Substitutions in a nanobody designed against human PDZ domain-containing protein 1

The target was human PDZ domain-containing protein 1, represented by what appears to be a single domain. The site lay across a set of β-strands and their adjoining loops.

Target sequence: GSSGSSGQPRLCYLVKEGGSYGFSLKTVQGKKGVYMTDITPQGVAMRAGVLADDHLIEVNGENVEDASHEEVVEKVKKSGSRVMFLLVDKETDKRHVEQKSGPSSG

Starting nanobody (VHH) sequence: DVQLVESGGGLVQPGGSLRLSCAYSGSISYGVVMDWYRQAPGKERELVAGIFYNGLTGADSTNYADSVKGRFTISRDSAKNTVYLQMNSLKPEDTAVYYCNALVYRLGGTNEYWGQGTQVTVSS

Folding the sequences together gives this model.
């Protein structure tokens, strides 16, 4: 898609290589939910279209916007060697979070 | 509501080729993964190749196990009802039951469906 996307979520499907997806999960102070980080160059996640700071919305179709980091890690582990993520990129997520939380949240 | 029907298995000599087909009958939600797995006697089922149709973009993407890269090709019919696994340069270690799998992305979760399997035997 174009770089000026309308802020639509992206569906990314990952299959492990060498026991890894090539991403890490983080939380961010002042924000709900779990985000993508440490995207391995040329790794599984990068090739599937995962971007650093993507907001993880769903794991295998289950909403995780209110899930803890530990809960998300367990869902990914339970998925075995493959996983499907619904993600919202940094710019789209920034607009939505600021609208919901107000400008002083942070 | 998704049924998967595999075909194309058989007996082939080393270096030969086979083409597996998997037809599915369900509707596509906004995402579907069609994978081929294989299971040799006494071993765990392993992912061989997959194709992901992203209904949000209309694009397909593929993945392969290292052991089959360059020899196997997965493709999807433009009508979106059938996936194929073209298997070239077959080796005895490719002998297994091959299973078609569909992972259908739906609101509230994913649904997973398995075919019954088709035997591929590579032997001189």
């Amino acid at each position: 898609g174009s770089s000026g996307s309308s802020g639509q979520p992206r569906l990314c499907y990952l299959v492990k290589e060498g026991g890894s997806y090539g991403f890490s999960l983080k939380t961010v102070q002042g924000k709900k939910g779990v985000y993508m980080t440490d995207i391995t160059p040329q790794g599984v996640a990068m090739r599937a279209g995962v971007l650093a700071d993507d907001h993880l919305i769903e794991v295998n179709g289950e909403n995780v916007e209110d899930a803890s980091h530990e809960e998300v890690v367990e869902k990914v582990k339970k998925s075995g060697s493959r996983v499907m993520f619904l993600l919202v990129d940094k710019e789209t997520d920034k607009r939505h979070v600021e609208q919901k939380s107000g400008p002083s949240s942070g | 509501d998704v049924q998967l029907v595999e075909s194309g298995g058989g007996l082939v000599q080393p270096g030969g080729s086979l083409r597996l087909s998997c037809a599915y009958s369900g509707s596509i939600s906004y995402g579907v993964v069609m994978d081929w797995y294989r299971q040799a006697p006494g071993k765990e089922r392993e992912l061989v190749a997959g194709i992901f149709y992203n209904g949000l973009t209309g694009a397909d993407s593929t993945n392969y196990a290292d052991s089959v890269k360059g020899r196997f090709t997965i493709s999807r019919d433009s009508a979106k009802n059938t996936v194929y696994l073209q298997m070239n340069s077959l080796k005895p270690e490719d002998t297994a039951v091959y299973y078609c799998n569909a992972l259908v992305y739906r609101l509230g979760g994913t649904n997973e469906y398995w075919g019954q399997g088709t035997q591929v035997t590579v032997s001189s």

Numbering runs sequentially along each chain and follows no antibody scheme. At the outset, the binder's CDR1 and CDR2 loops lay against target Leu11, Tyr13 and Met84, CDR3 ran alongside target Asn60 and Gly61, and several polar side chains met target Arg82. All structures and changes in binding were predicted by computation, and none was confirmed by measurement. Each round was built on and compared with the baseline, the best design up to that point.

1. Y30L+L56R replaced two peripheral binder residues: Tyr30 grazed target Leu11 and Glu58, and Leu56 grazed target Pro9, Leu11 and Leu86. The pair was expected to weaken the complex greatly and was dropped. No reliable binding arrangement emerged. A charge at position 56 may have suited its nonpolar neighbours poorly, but the two effects could not be separated.

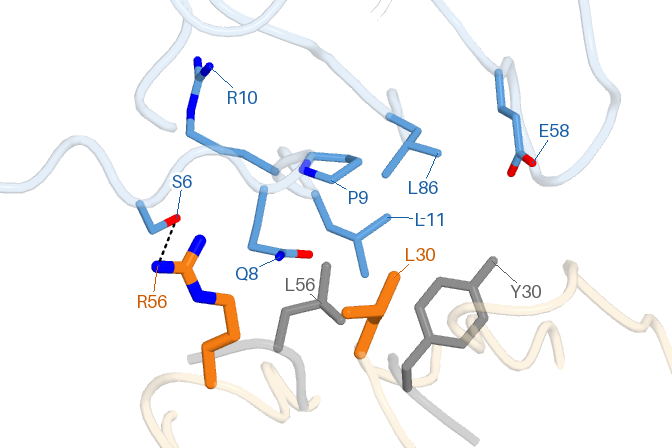
L56R and Y30L near target Pro9, Leu11, Glu58 and Leu86, with old side chains in gray, new ones in orange and target residues in blue. Throughout, dashed lines are the polar contacts of just the one model drawn; the text goes by what most predictions agree on, which may be fewer bonds.

2. Y30F+G109R changed binder Tyr30 again, along with Gly109, whose backbone hydrogen-bonded to that of target Gly61. Under these substitutions, predicted affinity went down, and the baseline stood. Phe30 and Arg109 only skimmed the target, binder Thr110 lost its backbone bond to target Asn60, and binder Tyr105 no longer rested on target Gly61. This suggested a general loosening of CDR3.

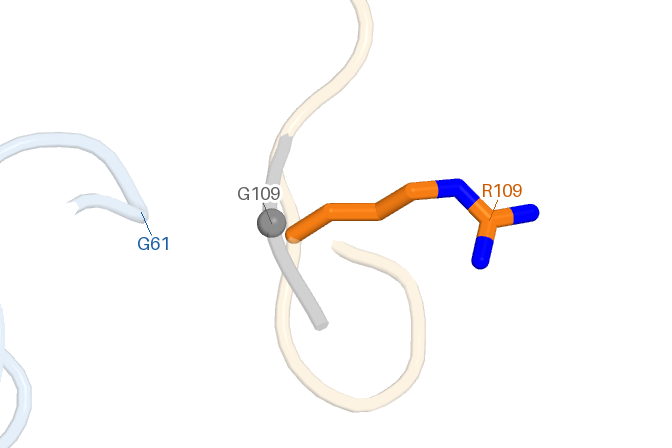
G109R beside target Gly61, with the old binder superimposed on the new pose.

3. D35L+G108F replaced binder Asp35, which formed a salt bridge with target Arg82, and Gly108, which lightly touched target Gly61. Adding them was predicted to make binding much weaker, so neither was kept. The variant could not be placed with confidence. Leucine offers no polar partner to an arginine, a plausible cost, although the bulky phenylalanine may also have contributed.

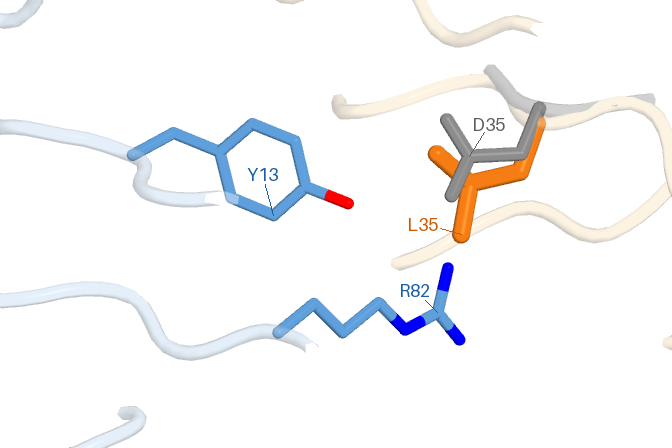
D35L near target Tyr13 and Arg82, with the variant overlaid on the earlier design's pose.

4. N54S+E112T altered binder Asn54, hydrogen-bonded to the backbone of target Leu11, and Glu112, salt-bridged to target Arg82. The complex was expected to be far weaker, and the baseline was retained. No dependable pose was found. Both replacements were shorter and may have failed to reach the original partners.

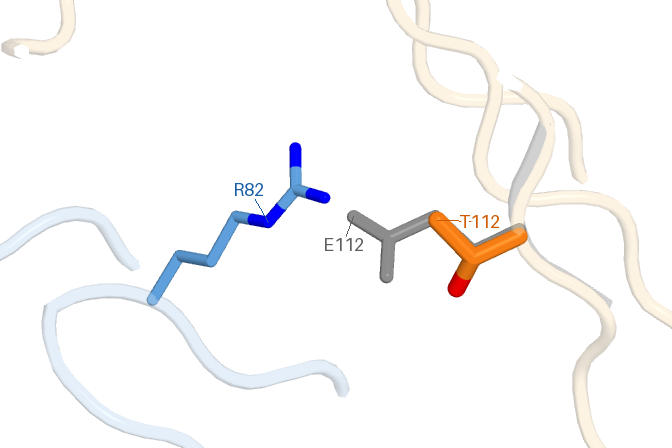
E112T beside target Arg82, with the variant overlaid on the earlier design's pose.

5. F52V+L56W changed the binder's CDR2, where Phe52 lay against target Leu11, Tyr13 and Met84 and Leu56 brushed target Pro9, Leu11 and Leu86. Under this pair, computed affinity fell sharply, and the variant was discarded. Its placement was uncertain. Valine would probably cover less of the hydrophobic patch, while tryptophan might crowd its edge.

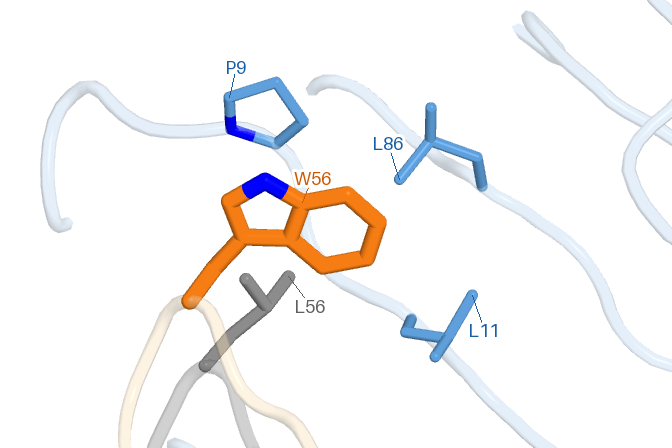
L56W with target Pro9, Leu11 and Leu86.

6. G109L+T110S replaced binder residues that formed backbone-to-backbone hydrogen bonds with target Gly61 and Asn60, respectively; Thr110 also leaned on Asn60. Adding the pair made modelled binding weaker, leaving the baseline in place. Leu109 only grazed Gly61, and Ser110 bonded to the Asn60 backbone without packing against that residue. Contacts appeared to have been given up with little in return.

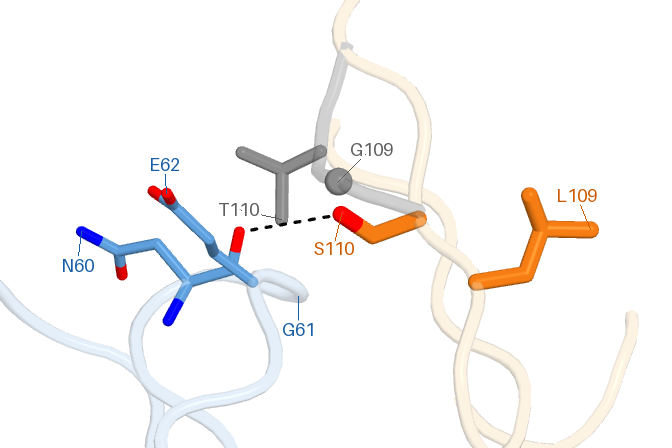
T110S and G109L alongside target Asn60, Gly61 and Glu62.

7. F52W+E112Y substituted the binder ring covering target Leu11, Tyr13 and Met84 and the glutamate paired with target Arg82. These changes were expected to weaken the complex severely and were not adopted. Without a trustworthy pose, either an oversized ring at position 52 or the loss of charge at 112 remained a possible cause.

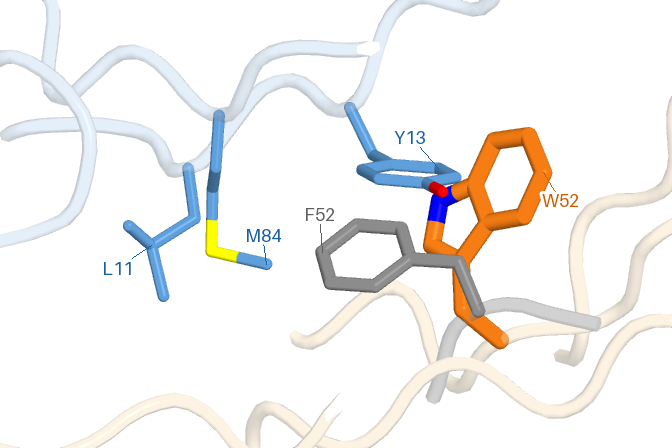
F52W with target Leu11, Tyr13 and Met84.

8. Y105I+E112M replaced binder Tyr105, which contacted target Leu11, Asn60, Gly61 and Met84 and hydrogen-bonded to Glu58, and binder Glu112, a partner of target Arg82. Under this pair, predicted affinity declined, and the baseline held. Ile105 kept only the Leu11 and Met84 contacts, and Met112 scarcely reached Arg82. The binder shifted, bringing its Val33 and Leu103 onto target Met84 but losing the hydrogen bonds from its Asn54, Gly109 and Thr110. The extra nonpolar contact apparently did not compensate for the polar losses.

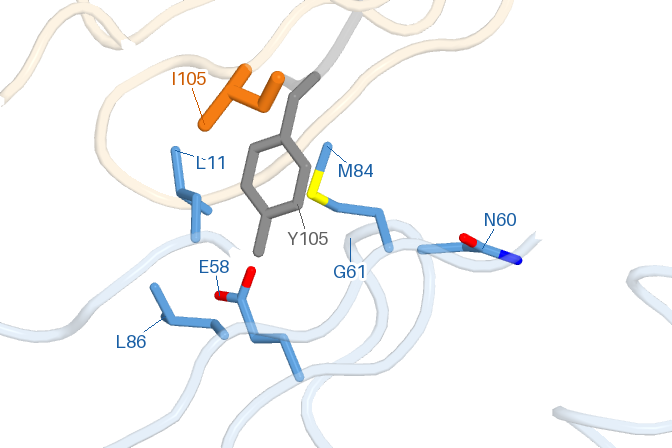
Y105I among target Leu11, Glu58, Asn60, Gly61, Met84 and Leu86.

9. G31N+T110E changed binder Gly31, in marginal contact with target Leu11, and Thr110, which engaged target Asn60. Adding them was predicted to make binding far weaker, and both were dropped. No convincing pose resulted. CDR1 may have needed the small size or backbone freedom of glycine, or Glu110 may have been repelled by nearby target acids.

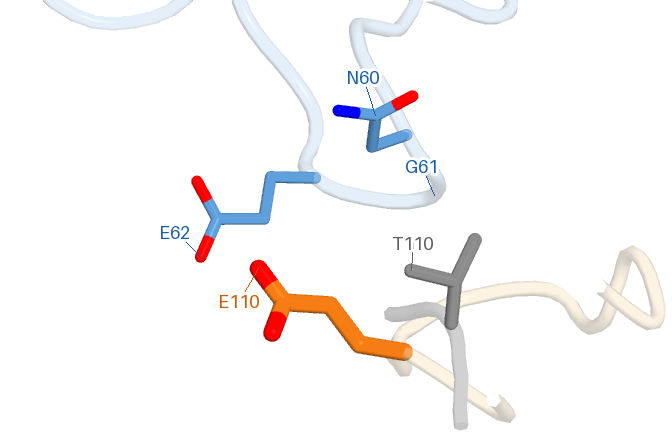
T110E beside target Asn60, Gly61 and Glu62.

10. Y30I+V32L altered binder Tyr30, at the fringe of target Leu11 and Glu58, and Val32, which had no persistent target contact. The pair was expected to strengthen the complex and entered the baseline. Ile30 only brushed Leu11, and Leu32 still made no steady contact. Binder Thr110 exchanged its backbone-to-backbone bond for another hydrogen bond to the backbone of target Asn60. These small differences did not explain the gain.

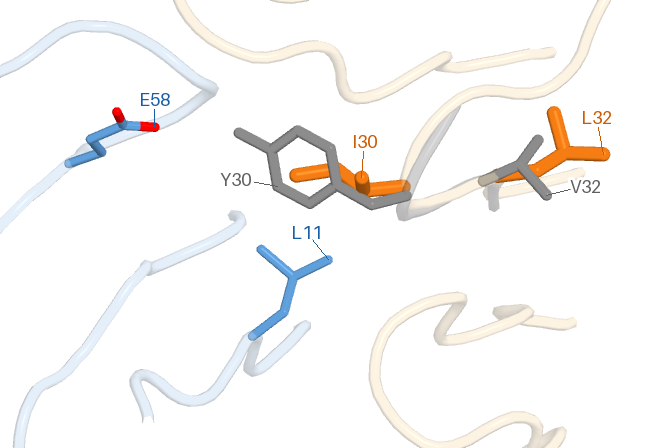
Y30I and V32L with target Leu11 and Glu58.

11. I30Y+G108V restored tyrosine in place of binder Ile30, which grazed target Leu11, and replaced Gly108, which grazed target Glu58 and Gly61. Under these substitutions, computed affinity went down, so Ile30 and Gly108 stayed. Tyr30 and Val108 touched the target only lightly. The result was consistent with a preference for isoleucine at position 30, but valine could equally have been responsible.

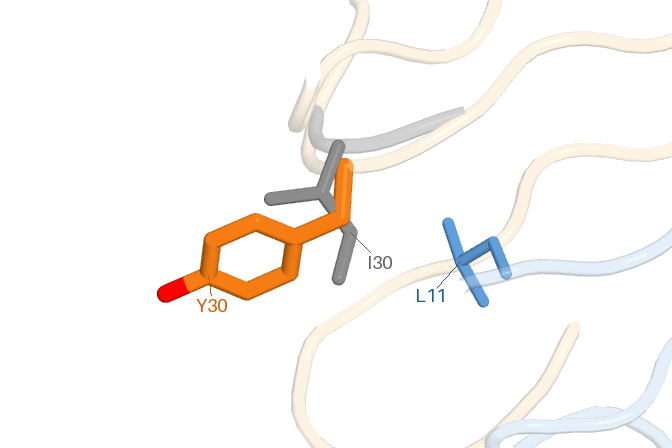
I30Y next to target Leu11.

12. D35S+G108M replaced binder Asp35, which by then hydrogen-bonded to target Tyr13 as well as pairing with Arg82, and Gly108, still at the edge of target Glu58 and Gly61. Adding them was predicted to make binding tighter, and both were carried forward. Ser35 hydrogen-bonded to Arg82, while Met108 just reached Gly61. Taken with round 3, this suggested that position 35 needed polarity more than charge, although neither substitution was tested alone.

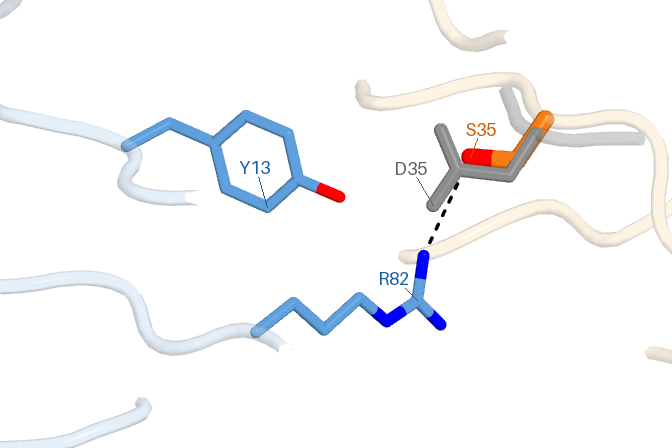
D35S with target Tyr13 and Arg82.

13. G109N+T110L changed the binder residues bonded to the backbone of target Gly61 and Asn60, with Thr110 also resting against Asn60. The pair was expected to strengthen the complex and joined the baseline. Both hydrogen bonds disappeared, and Asn109 merely skimmed Gly61, but Leu110 packed against target Asn60 and Met84. Binder Tyr105 moved its packing from target Gly61 to Glu58. The hydrophobic reach to Met84, which serine lacked in round 6, may have outweighed the lost bonds.

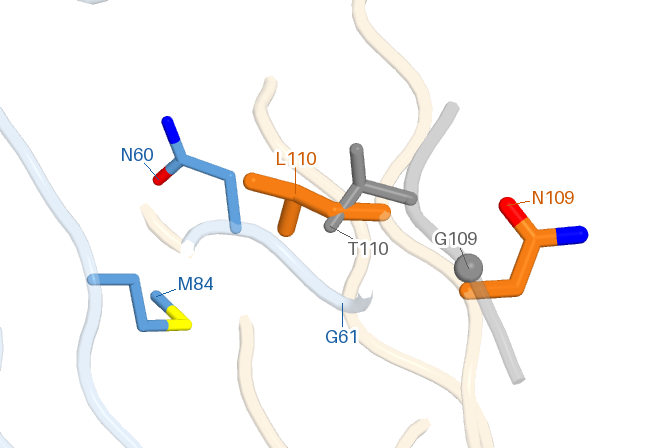
T110L and G109N with target Asn60, Gly61 and Met84.

14. G31L+M108N replaced binder Gly31, lightly touching target Leu11, and Met108, which in this baseline lay against target Asn63. Under this pair, predicted affinity dropped steeply, and neither change was kept. The binding geometry was unresolved. As in round 9, a side chain at position 31 may have disturbed CDR1, and losing the methionine contact may have added to the cost.

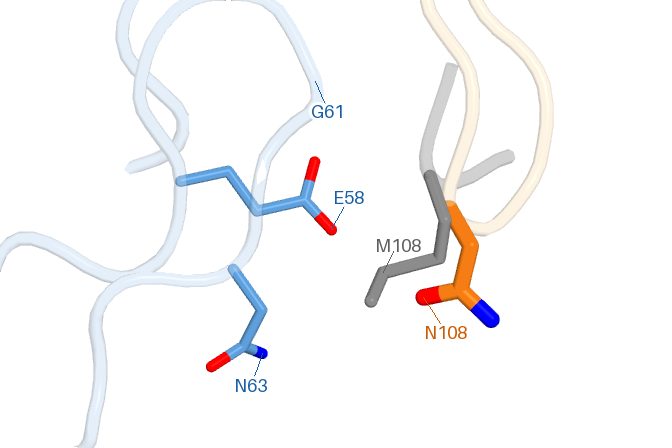
M108N near target Glu58, Gly61 and Asn63.

15. Y105E+L110Y altered binder Tyr105, which covered target Leu11, Glu58 and Met84 and hydrogen-bonded to Glu58, and binder Leu110, seated on target Asn60 and Met84. Adding them made modelled binding much weaker, and the baseline stood. No pose was well supported. Glu105 would have put a negative charge beside target Glu58 and a nonpolar patch, and Tyr110 may have been too large.

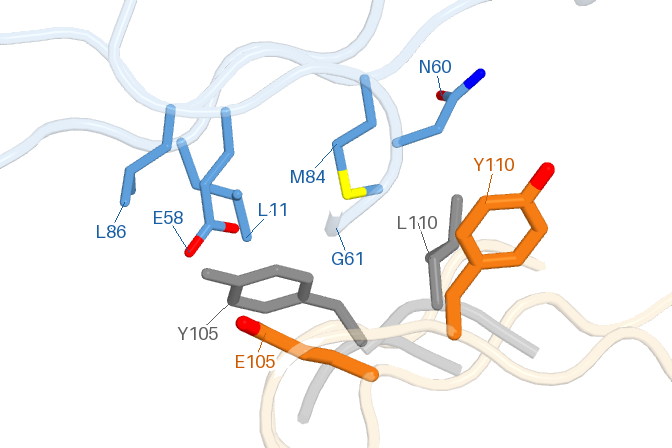
Y105E and L110Y near target Leu11, Glu58, Asn60 and Met84, with the variant overlaid on the earlier design's pose.

16. N54A+L110I replaced binder Asn54, bonded to the backbone of target Leu11, and Leu110, in contact with target Asn60 and Met84. The pair was expected to weaken the complex greatly and was set aside. Ala54 made no lasting contact, whereas Ile110 kept both of leucine's partners and added target Gly61. The missing Asn54 hydrogen bond was therefore the likelier cause, in agreement with round 4.

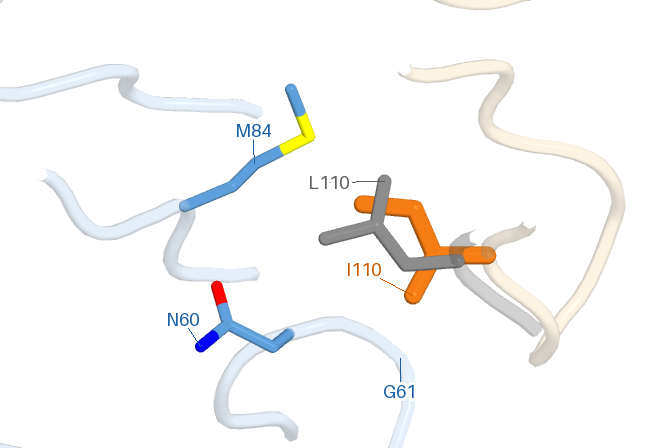
L110I with target Asn60, Gly61 and Met84.

17. G31I+Y105L changed binder Gly31, at the margin of target Leu11, and Tyr105, which spanned target Leu11, Glu58 and Met84. Under these substitutions, computed affinity fell by a wide margin, and the baseline remained. The complex could not be modelled reliably. Leucine lacks the hydroxyl available for bonding to Glu58, but every replacement of Gly31 had also accompanied a large loss, so either change could have been responsible.

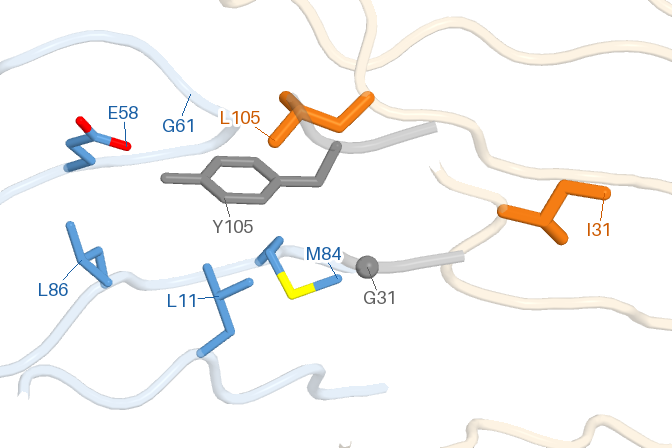
Y105L and G31I among target Leu11, Glu58, Gly61, Met84 and Leu86.

The best design came from round 13 and carried Y30I+V32L+D35S+G108M+G109N+T110L. It was predicted to bind far better than the starting nanobody, and its interface was modelled with confidence.

Final sequence: DVQLVESGGGLVQPGGSLRLSCAYSGSISIGLVMSWYRQAPGKERELVAGIFYNGLTGADSTNYADSVKGRFTISRDSAKNTVYLQMNSLKPEDTAVYYCNALVYRLMNLNEYWGQGTQVTVSS

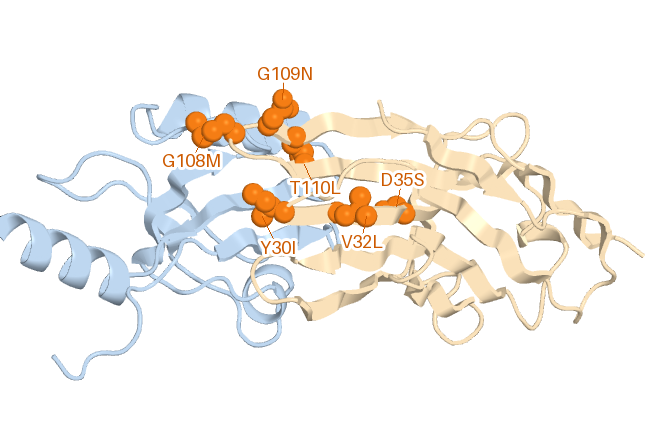
The whole final complex, with the target in pale blue, the binder in pale orange and side chains that differ from the start as orange spheres.

Overall, the predictions favored a binder that covered the target's hydrophobic strand residues and supplied polar partners beside them. Binder Phe52 and Tyr105 shared target Leu11 and Met84, with Phe52 and Val33 also covering target Tyr13, while framework Leu47 and Asn63 of the binder met target Val15. Hydrogen bonds ran from binder Asn54 to the target Leu11 backbone and from Tyr105 to target Glu58. Target Arg82 was best served by polar binder residues (Ser35, Tyr37 and Asn101), an acid at 112 and packing from Leu103.

At the target's loop, the favored design had nonpolar side chains, with binder Leu110 spanning target Asn60 and Met84 and binder Met108 on target Asn63. Binder Ile30, Leu32 and Asn109 accompanied gains without a clear role in contact. Bearing in mind that all substitutions were paired, the predictions argued against replacing binder Gly31, resizing Phe52, shortening Asn54, exchanging Tyr105, neutralizing Glu112, or placing leucine at position 35 or a large side chain at 56.